Scientist: The target is a rhodanese domain-containing protein from Alphaproteobacteria. The site is a stretch of loop and a neighbouring helical surface, and the binder is an antibody Fv.

The target sequence is: MIKQLASKDIRSYLMAEPNSVLLDVRTKEEWDTIGKPDGEKIGLKTYFLSIQFGNERIFNENFIQEFKNLKINQDKNILITCRSGARSQFAAELLTKENYTCVNISDGFEGNQENVGWKKSDLPC

The starting binder is: VH: QVQLVQSGAEVKKPGASVKVSCKASGYILLEALINWMRQAPGQGLEWMGWISPLAGITKYADKFQGRVTFTLDTSISTAYMELSRLRSDDTAVYYCARRTRSISGLDYWGQGTLVTVSS VL: DVVMTQSPLSLPVTLGQPASISCRSSQSLLDSKGNTLLHWYLQKPGQSPQLLIYKVSNRFSGVPDRFSGSGSGTDFTLKISRVEAEDVGVYYCMQNLDGRYTFGQGTKLEIK

Structure prediction before any mutation:
């Protein structure tokens, strides 16, 4: 069962779980045109690794290997975000099978029907 | 081992809708796009659009925008194409095919589903 | 939209002889990663299309080495070094740059 976390609760989460990093799995085009989370400003080391590419959102077949090349210690909590929570859930499932501890940011960068997302949650960009 | 198996042939009247299924096996459905094409009798291939299962997004060719819908049921590894307000010139064989990043082309195709629209 | 133009549209070939099919795009098919997104398919009589060549020159798994693809820019060629009876069917080129797919008109290959 992958833990779900809304963007509005990230600051509280970090107070309890300071051994955490952020992984943004959106496309380069999304980072360039919509913007990126700046987790460094809240003590959350931030990584960018696309799980999909291009306008077609085609799956990154090398995602696991490229993630392992980031050399993130397996004792870290990996908070994973995308646009609205779906891609990050799948990424969390893949990485959990590789024995990483993952938390899905359920409303992503741009929000969904339930919550407003990182961009509108008073978090740095 | 990758296989796409489509639902059987359909006969429809003008104005009806048709829903064609495409069941995937031998890979994880979320890892690849599903494209839909059609081929009218004696004609070439025509692209209808794609669905990105993981992102839950679709792209429809302009000709079909507003009449076609792509959906998924990931619990049974199945993609669907629904075409509404059918006309006689929608008579065709409909195909699903997958795309991965590494190949980029449409590497595996379903067997096709004949849809006949006649009054 | 990118227009794909094949020639010839009908190709009668003597068994054992070479065959060549041309495909021209209305614009470059090069993506930002350096790949050229041009692919070739064969549809044998009564069958679904099958991938022959992807990204200009790569043979798909199980495709005989008598099939080869080449080209650059907007001009592409599929070659069959020695046509066999099983090569009969309709050949399509296809581009999928920018997530919009376009097929050529098809080239019907027949044995004389």
């Amino acid at each position: 069962m992958i833990k779900q976390l809304a963007s509005k609760d990230i600051r509280s989460y970090l107070m309890a779980e300071p051994n955490s990093v952020l992984l943004d799995v959106r496309t380069k085009e999304e980072w360039d045109t919509i913007g990126k989370p700046d987790g460094e400003k809240i003590g959350l080391k931030t990584y960018f690794l696309s799980i999909q590419f291009g306008n077609e959102r085609i799956f990154n077949e090398n995602f696991i290997q490229e993630f392992k090349n980031l050399k993130i210690n397996q004792d870290k909590n990996i908070l994973i975000t995308c646009r609205s929570g779906a891609r990050s859930q799948f990424a969390a499932e893949l990485l959990t099978k590789e024995n990483y501890t993952c938390v899905n940011i359920s409303d992503g960068f741009e929000g969904n029907q339930e919550n407003v997302g990182w961009k509108k949650s008073d978090l740095p960009c | 081992q990758v296989q796409l198996v489509q639902s059987g042939a359909e006969v429809k009247k003008p104005g009806a809708s048709v829903k064609v299924s495409c069941k995937a096996s031998g890979y994880i459905l979320l890892e690849a796009l599903i494209n839909w094409m059609r081929q009218a009798p004696g004609q070439g291939l025509e692209w209808m659009g794609w669905i990105s299962p993981l992102a839950g997004i679709t792209k429809y060719a302009d000709k079909f925008q507003g009449r076609v819908t792509f959906t998924l049921d990931t619990s049974i590894s199945t993609a669907y194409m629904e075409l509404s307000r059918l006309r006689s010139d929608d008579t065709a064989v409909y195909y699903c095919a997958r795309r991965t990043r590494s190949i980029s082309g449409l590497d595996y195709w379903g067997q096709g589903t004949l849809v006949t629209v006649s009054s | 939209d990118v227009v794909m133009t094949q020639s010839p549209l009908s190709l009668p070939v003597t068994l054992g002889q070479p065959a060549s099919i041309s495909c021209r795009s209305s614009q470059s098919l090069l993506d930002s990663k350096g790949n050229t997104l041009l692919h070739w398919y064969l549809q044998k009589p009564g069958q679904s299309p099958q991938l022959l060549i992807y990204k200009v020159s790569n043979r798909f798994s199980g495709v005989p080495d008598r099939f080869s693809g080449s080209g650059s820019g907007t001009d592409f060629t599929l070659k069959i070094s020695r046509v066999e009876a099983e090569d009969v069917g309709v050949y399509y080129c296809m581009q999928n740059l920018d997530g919009r797919y376009t097929f050529g008109q098809g080239t019907k290959l027949e044995i004389k």

How do they meet?

Colleague: The structures and every change in binding come from computation, not measurement. Numbering runs sequentially along each chain, with no antibody scheme. Heavy-chain CDR-H1 lies against target Phe59 and Phe90, CDR-H2 spans the loop and helix, and CDR-H3 meets the loop around target Glu56, Ile58 and Glu61. Light-chain Tyr101 also hydrogen-bonds to target Glu56. Each design is compared with the reference, the best one so far.

Scientist: Does threonine in place of heavy-chain Ser52 weaken binding?

Colleague: Yes, it is predicted to. The serine hydrogen-bonds to target Gln52 and the backbone of target Arg57. Threonine keeps a hydroxyl, but its extra methyl may crowd the loop. That is an inference, since this design cannot be placed reliably on the target.

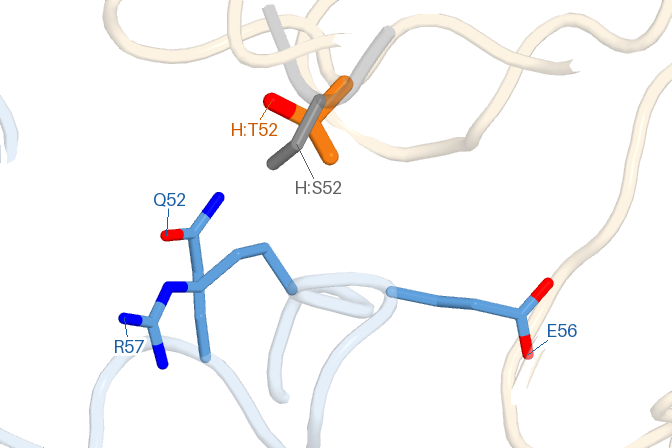
Threonine (orange) in place of heavy-chain Ser52 (gray), with target Gln52, Glu56 and Arg57 in blue. Throughout, dashed lines are the polar contacts of just the one model drawn; the discussion ignores those that don't recur across predictions.

Scientist: Is binding lost with phenylalanine in place of heavy-chain Ser52?

Colleague: Yes, predicted binding declines. The new contacts are uncertain, but phenylalanine has no hydroxyl to make the serine's hydrogen bonds, and its ring is probably hard to fit so near the target backbone.

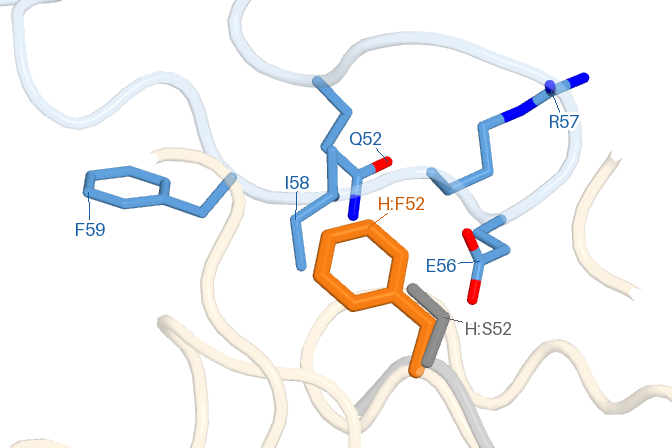
Phenylalanine in place of heavy-chain Ser52, laid onto the reference's pose, with target Gln52 and Glu56 through Phe59.

Scientist: Is tryptophan in place of heavy-chain Thr100 tolerated without loss of affinity?

Colleague: No, affinity is predicted to fall. This CDR-H3 threonine only grazes target Ile58 and Glu61. The large indole may need more room than there is, though no dependable structure shows where it goes.

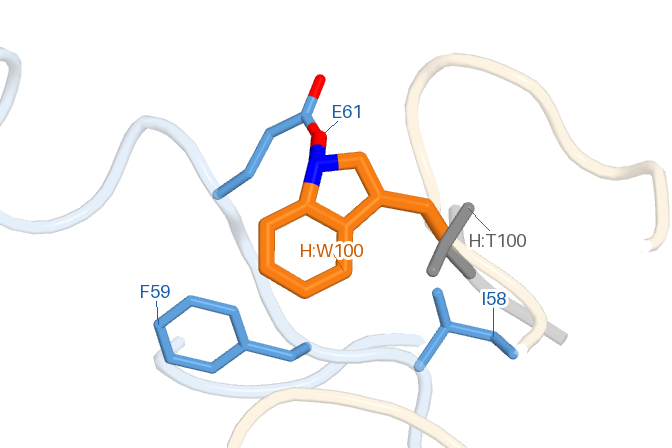
Tryptophan in place of heavy-chain Thr100, with target Ile58, Phe59 and Glu61.

Scientist: Frankly, is isoleucine in place of heavy-chain Leu54 bad news for binding?

Colleague: Yes, modelled binding suffers. This CDR-H2 leucine rests against target Gln52, Arg87 and Phe90, bridging loop and helix. Isoleucine is just as large but branches nearer the backbone, so shape seems to matter here. Its own contacts are unresolved.

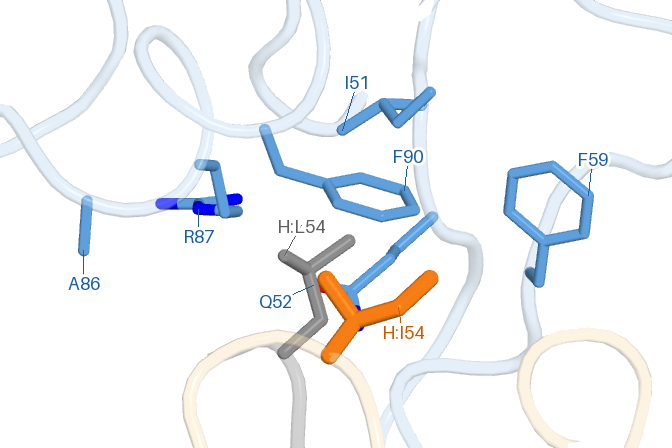
Isoleucine in place of heavy-chain Leu54, with target residues including Gln52, Arg87 and Phe90.

Scientist: Does lysine in place of heavy-chain Arg99 weaken binding?

Colleague: No, it is predicted to strengthen it, and this design becomes the reference. Both residues form a salt bridge from CDR-H3 to target Glu56 and lie against Glu56 and Ile58. Elsewhere, heavy-chain Trp50 loses contact with target Asn55, heavy-chain Ser52 loses its hydrogen bond to target Gln52, and light-chain Tyr101 stops packing against target Glu56. The slimmer lysine may seat its charge more comfortably, but the contacts don't explain the gain.

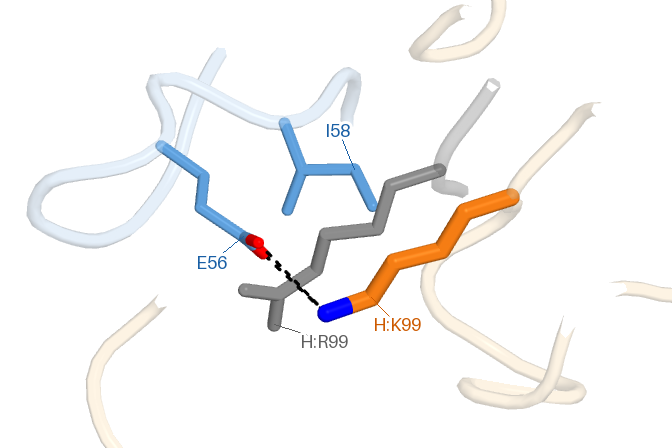
Lysine in place of heavy-chain Arg99, with target Glu56 and Ile58.

Scientist: Is binding lost with glutamine in place of heavy-chain Thr100?

Colleague: Yes, computed binding declines. In the current reference, the threonine hydrogen-bonds to target Glu61. Glutamine can donate hydrogen bonds too, but its longer, more flexible side chain may fit less well. Its placement is too uncertain to tell.

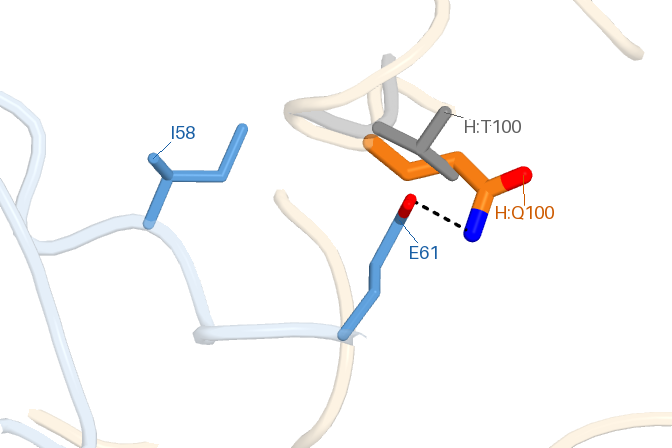
Glutamine in place of heavy-chain Thr100, with target Ile58 and Glu61.

Scientist: Is glycine in place of heavy-chain Ser52 tolerated without loss of affinity?

Colleague: No, predicted affinity drops sharply. The serine now hydrogen-bonds to the backbone of target Glu56 and Arg57. Glycine removes the hydroxyl and may loosen CDR-H2, although it yields no trustworthy structure. Taken with threonine and phenylalanine, this suggests the position needs both small size and a hydroxyl.

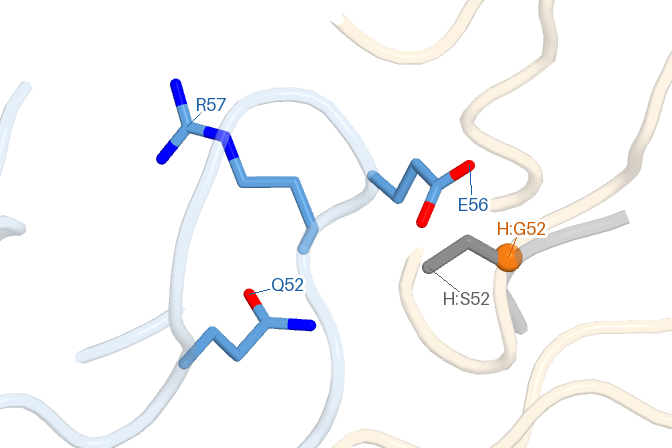
Glycine in place of heavy-chain Ser52, with target Gln52, Glu56 and Arg57.

Scientist: Is lysine in place of heavy-chain Glu31 bad news for binding?

Colleague: No, good news: predicted binding rises, and the mutation joins heavy-chain Lys99 in the reference. The glutamate, in CDR-H1, touches target Phe59, while lysine reaches both Phe59 and Phe90. Its methylene chain plausibly lies along the rings, leaving the charged tip in water.

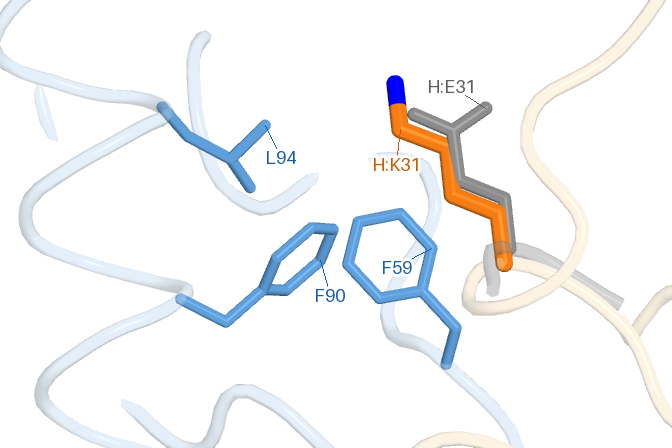
Lysine in place of heavy-chain Glu31, with target Phe59, Phe90 and Leu94.

Scientist: Does leucine in place of heavy-chain Lys31 weaken binding?

Colleague: Yes, by a wide margin in the prediction. Leucine still touches target Phe59 and Phe90, but heavy-chain Leu54 loses its contact with target Arg87. A shorter, branched side chain may shift how the binder sits on the helix, so hydrophobicity alone seems insufficient.

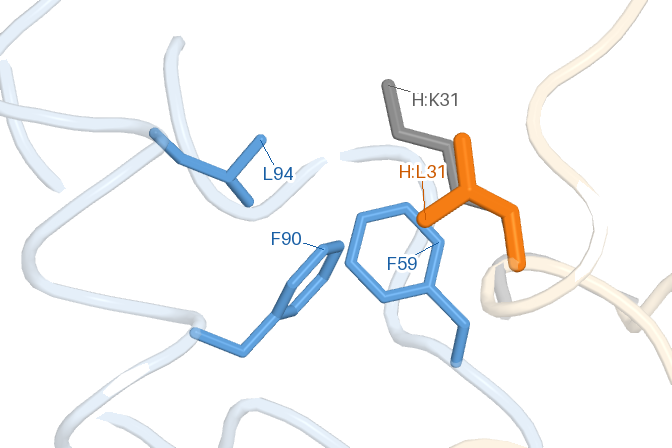
Leucine in place of heavy-chain Lys31, with target Phe59, Phe90 and Leu94.

Scientist: Is binding lost with phenylalanine in place of heavy-chain Leu54?

Colleague: Yes, modelled binding declines steeply. The leucine nestles among target Gln52, Arg87 and Phe90, where a rigid ring may be too bulky. The new arrangement is uncertain, but as with isoleucine, another hydrophobic side chain does not stand in for leucine.

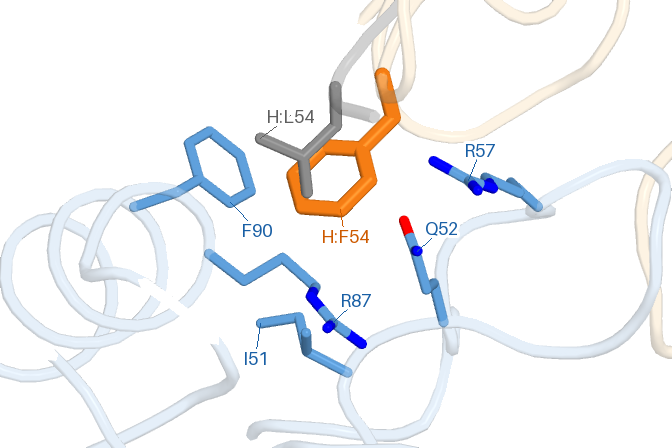
Phenylalanine in place of heavy-chain Leu54, with target residues including Gln52, Arg87 and Phe90.

Scientist: Is lysine in place of heavy-chain Ser102 tolerated without loss of affinity?

Colleague: No, computed affinity falls. This CDR-H3 serine hydrogen-bonds to target Glu61 through both its backbone and its hydroxyl. Lysine keeps only the backbone bond and forms no salt bridge despite its opposite charge. Losing the hydroxyl is the likely cost.

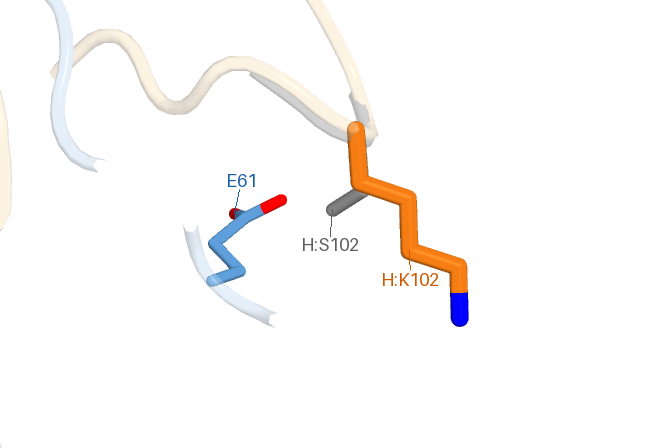
Lysine in place of heavy-chain Ser102, with target Glu61.

Scientist: Plainly put, is arginine in place of heavy-chain Lys31 bad news?

Colleague: Yes, predicted binding suffers badly. Arginine keeps the positive charge and the contact with target Phe59, but no longer touches target Phe90. Its broad guanidinium group may fit this patch poorly, which suggests that charge alone does not account for lysine's advantage.

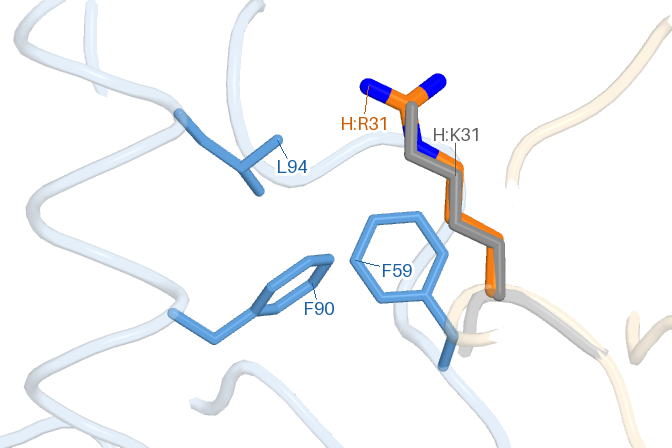
Arginine in place of heavy-chain Lys31, with target Phe59, Phe90 and Leu94.

Scientist: Does isoleucine in place of heavy-chain Leu30 weaken binding?

Colleague: Yes, the predicted loss is large. The leucine sits against target Phe90. Branching nearer the backbone could spoil that fit or alter the shape of CDR-H1, but the modelled complex is too doubtful to say which.

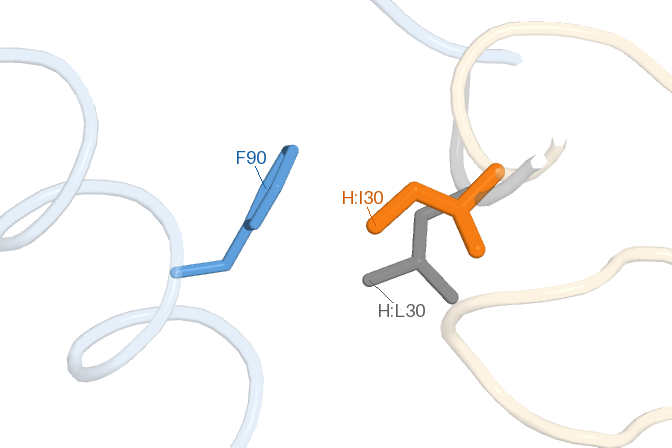
Isoleucine in place of heavy-chain Leu30, with target Phe90.

Scientist: Is binding lost with isoleucine in place of heavy-chain Thr100?

Colleague: No, a gain is predicted, and the mutation is carried into the reference alongside both lysines. In the preceding reference, the threonine only brushes target Ile58 and Glu61. Isoleucine settles against Glu61, and the backbone of heavy-chain Arg101 gains a hydrogen bond to that same target residue. Unlike tryptophan or glutamine, isoleucine keeps threonine's beta branch, so it may preserve the shape of CDR-H3 while adding contact surface.

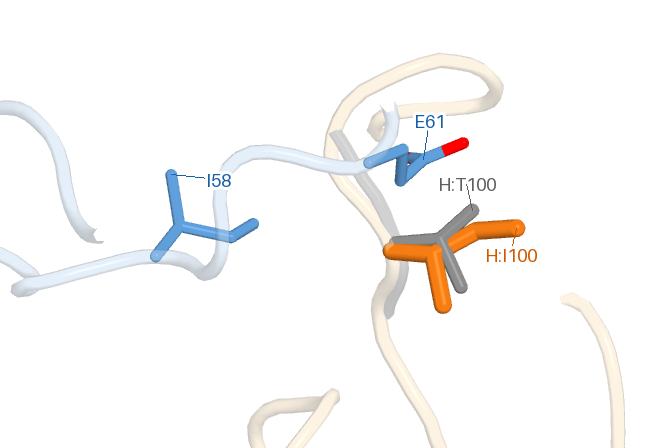
Isoleucine in place of heavy-chain Thr100, with target Ile58 and Glu61.

Scientist: Is tyrosine in place of heavy-chain Ala55 tolerated without loss of affinity?

Colleague: No, expected affinity is far lower. This CDR-H2 alanine lies against target Arg57. Tyrosine gives up that contact, hydrogen-bonds to target Ser84 and the backbone of target Ala86, and leans on Ala86. Making room for the ring may displace the binder, costing more than the new contacts return.

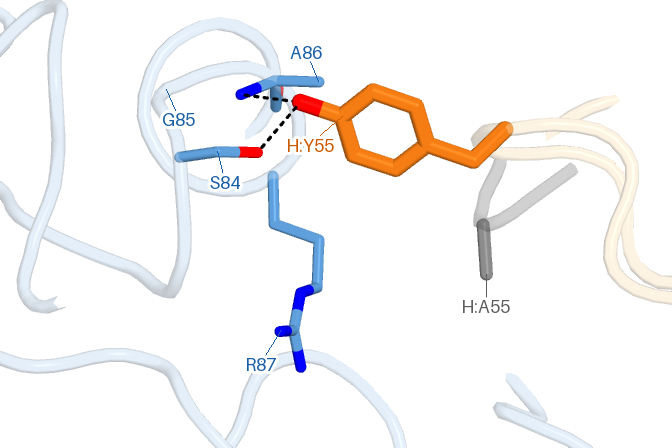
Tyrosine in place of heavy-chain Ala55, with the old binder laid onto the new pose and target Ser84 through Arg87 drawn.

Scientist: Is phenylalanine in place of heavy-chain Ile28 bad news for binding?

Colleague: Yes, computed binding suffers. In the reference, this CDR-H1 isoleucine touches target Phe90. Phenylalanine does too, but heavy-chain Leu54 loses contact with target Arg87. The larger ring may disturb neighbouring packing along the helix.

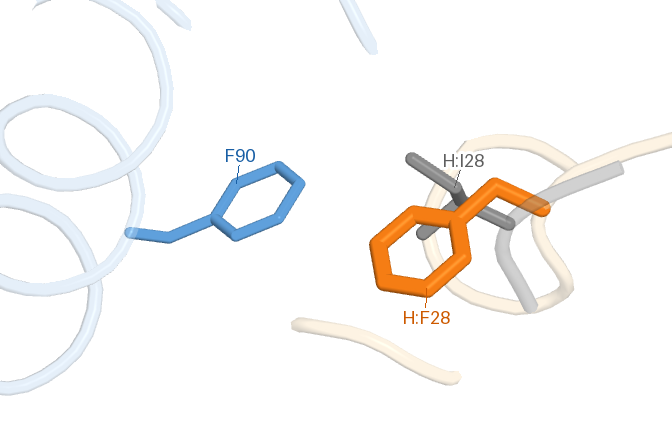
Phenylalanine in place of heavy-chain Ile28, with target Phe90.

Scientist: Does methionine in place of heavy-chain Lys31 weaken binding?

Colleague: No, predicted binding looks about the same, so the reference keeps lysine. Methionine retains the contacts with target Phe59 and Phe90 and also reaches target Leu94, with no clear benefit. Since it is uncharged, what it shares with lysine, a slender and flexible chain, probably matters more than a positive charge.

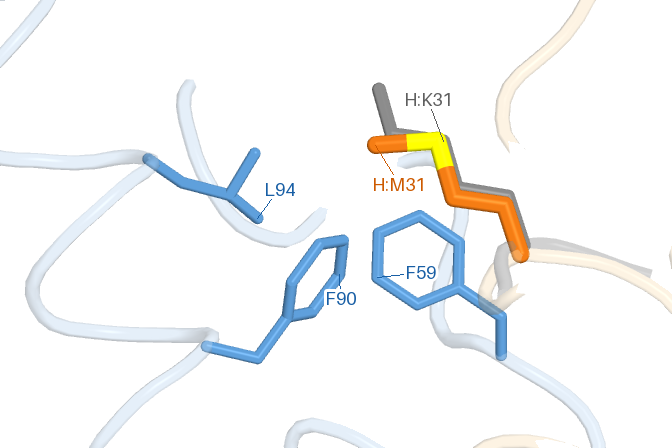
Methionine in place of heavy-chain Lys31, with target Phe59, Phe90 and Leu94.

Scientist: Which design comes out best overall?

Colleague: The one whose heavy chain carries lysine in place of Glu31, lysine in place of Arg99 and isoleucine in place of Thr100. It is predicted to bind far better than the start, with moderate confidence in the modelled interface.

Its sequence is: VH: QVQLVQSGAEVKKPGASVKVSCKASGYILLKALINWMRQAPGQGLEWMGWISPLAGITKYADKFQGRVTFTLDTSISTAYMELSRLRSDDTAVYYCARKIRSISGLDYWGQGTLVTVSS VL: DVVMTQSPLSLPVTLGQPASISCRSSQSLLDSKGNTLLHWYLQKPGQSPQLLIYKVSNRFSGVPDRFSGSGSGTDFTLKISRVEAEDVGVYYCMQNLDGRYTFGQGTKLEIK

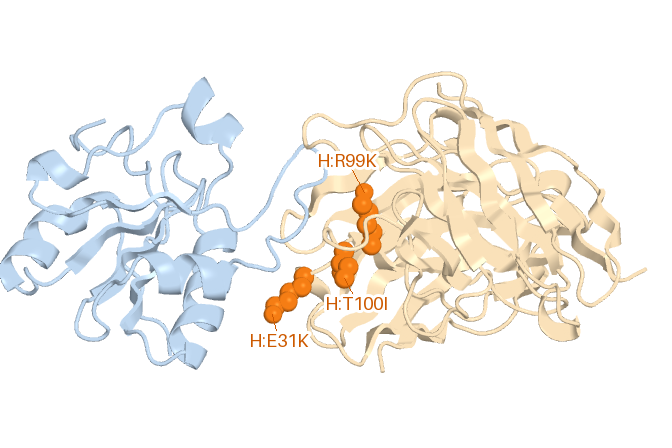
The whole final complex, with the target pale blue, the binder pale orange and the side chains that differ from the start as orange spheres.

Scientist: So what does this target want from a binder?

Colleague: At target Phe59 and Phe90, the predictions favor aliphatic surfaces of particular shapes: heavy-chain Ile28, Leu30 and a slender lysine or methionine at position 31. They favor heavy-chain Leu54 between target Gln52, Arg87 and Phe90. Close to the target loop they favor small residues, with heavy-chain Ser52 hydrogen-bonding to its backbone and heavy-chain Ala55 against target Arg57.

The target's glutamates take different partners. For Glu56, the predictions favor a salt bridge from heavy-chain Lys99, accompanied by hydrogen bonds from heavy-chain Trp50 and light-chain Tyr101. For Glu61, they favor packing from heavy-chain Ile100, backbone hydrogen bonds from heavy-chain Arg101 and Ser102, and that serine's hydroxyl. Heavy-chain Leu33, Ile57 and Arg101 add packing along the loop, but like heavy-chain Trp50 and light-chain Tyr101 they are never varied, so the best side chains there are unknown.

In the heavy chain, the predictions disfavor aromatic rings at positions 28, 52, 54, 55 and 100, isoleucine at 30 or 54, and glutamate, leucine or arginine at 31. They also disfavor threonine or glycine at 52, glutamine at 100 and lysine at 102. Overall, they favor a close match in shape and well-placed hydrogen bonds over added bulk or charge.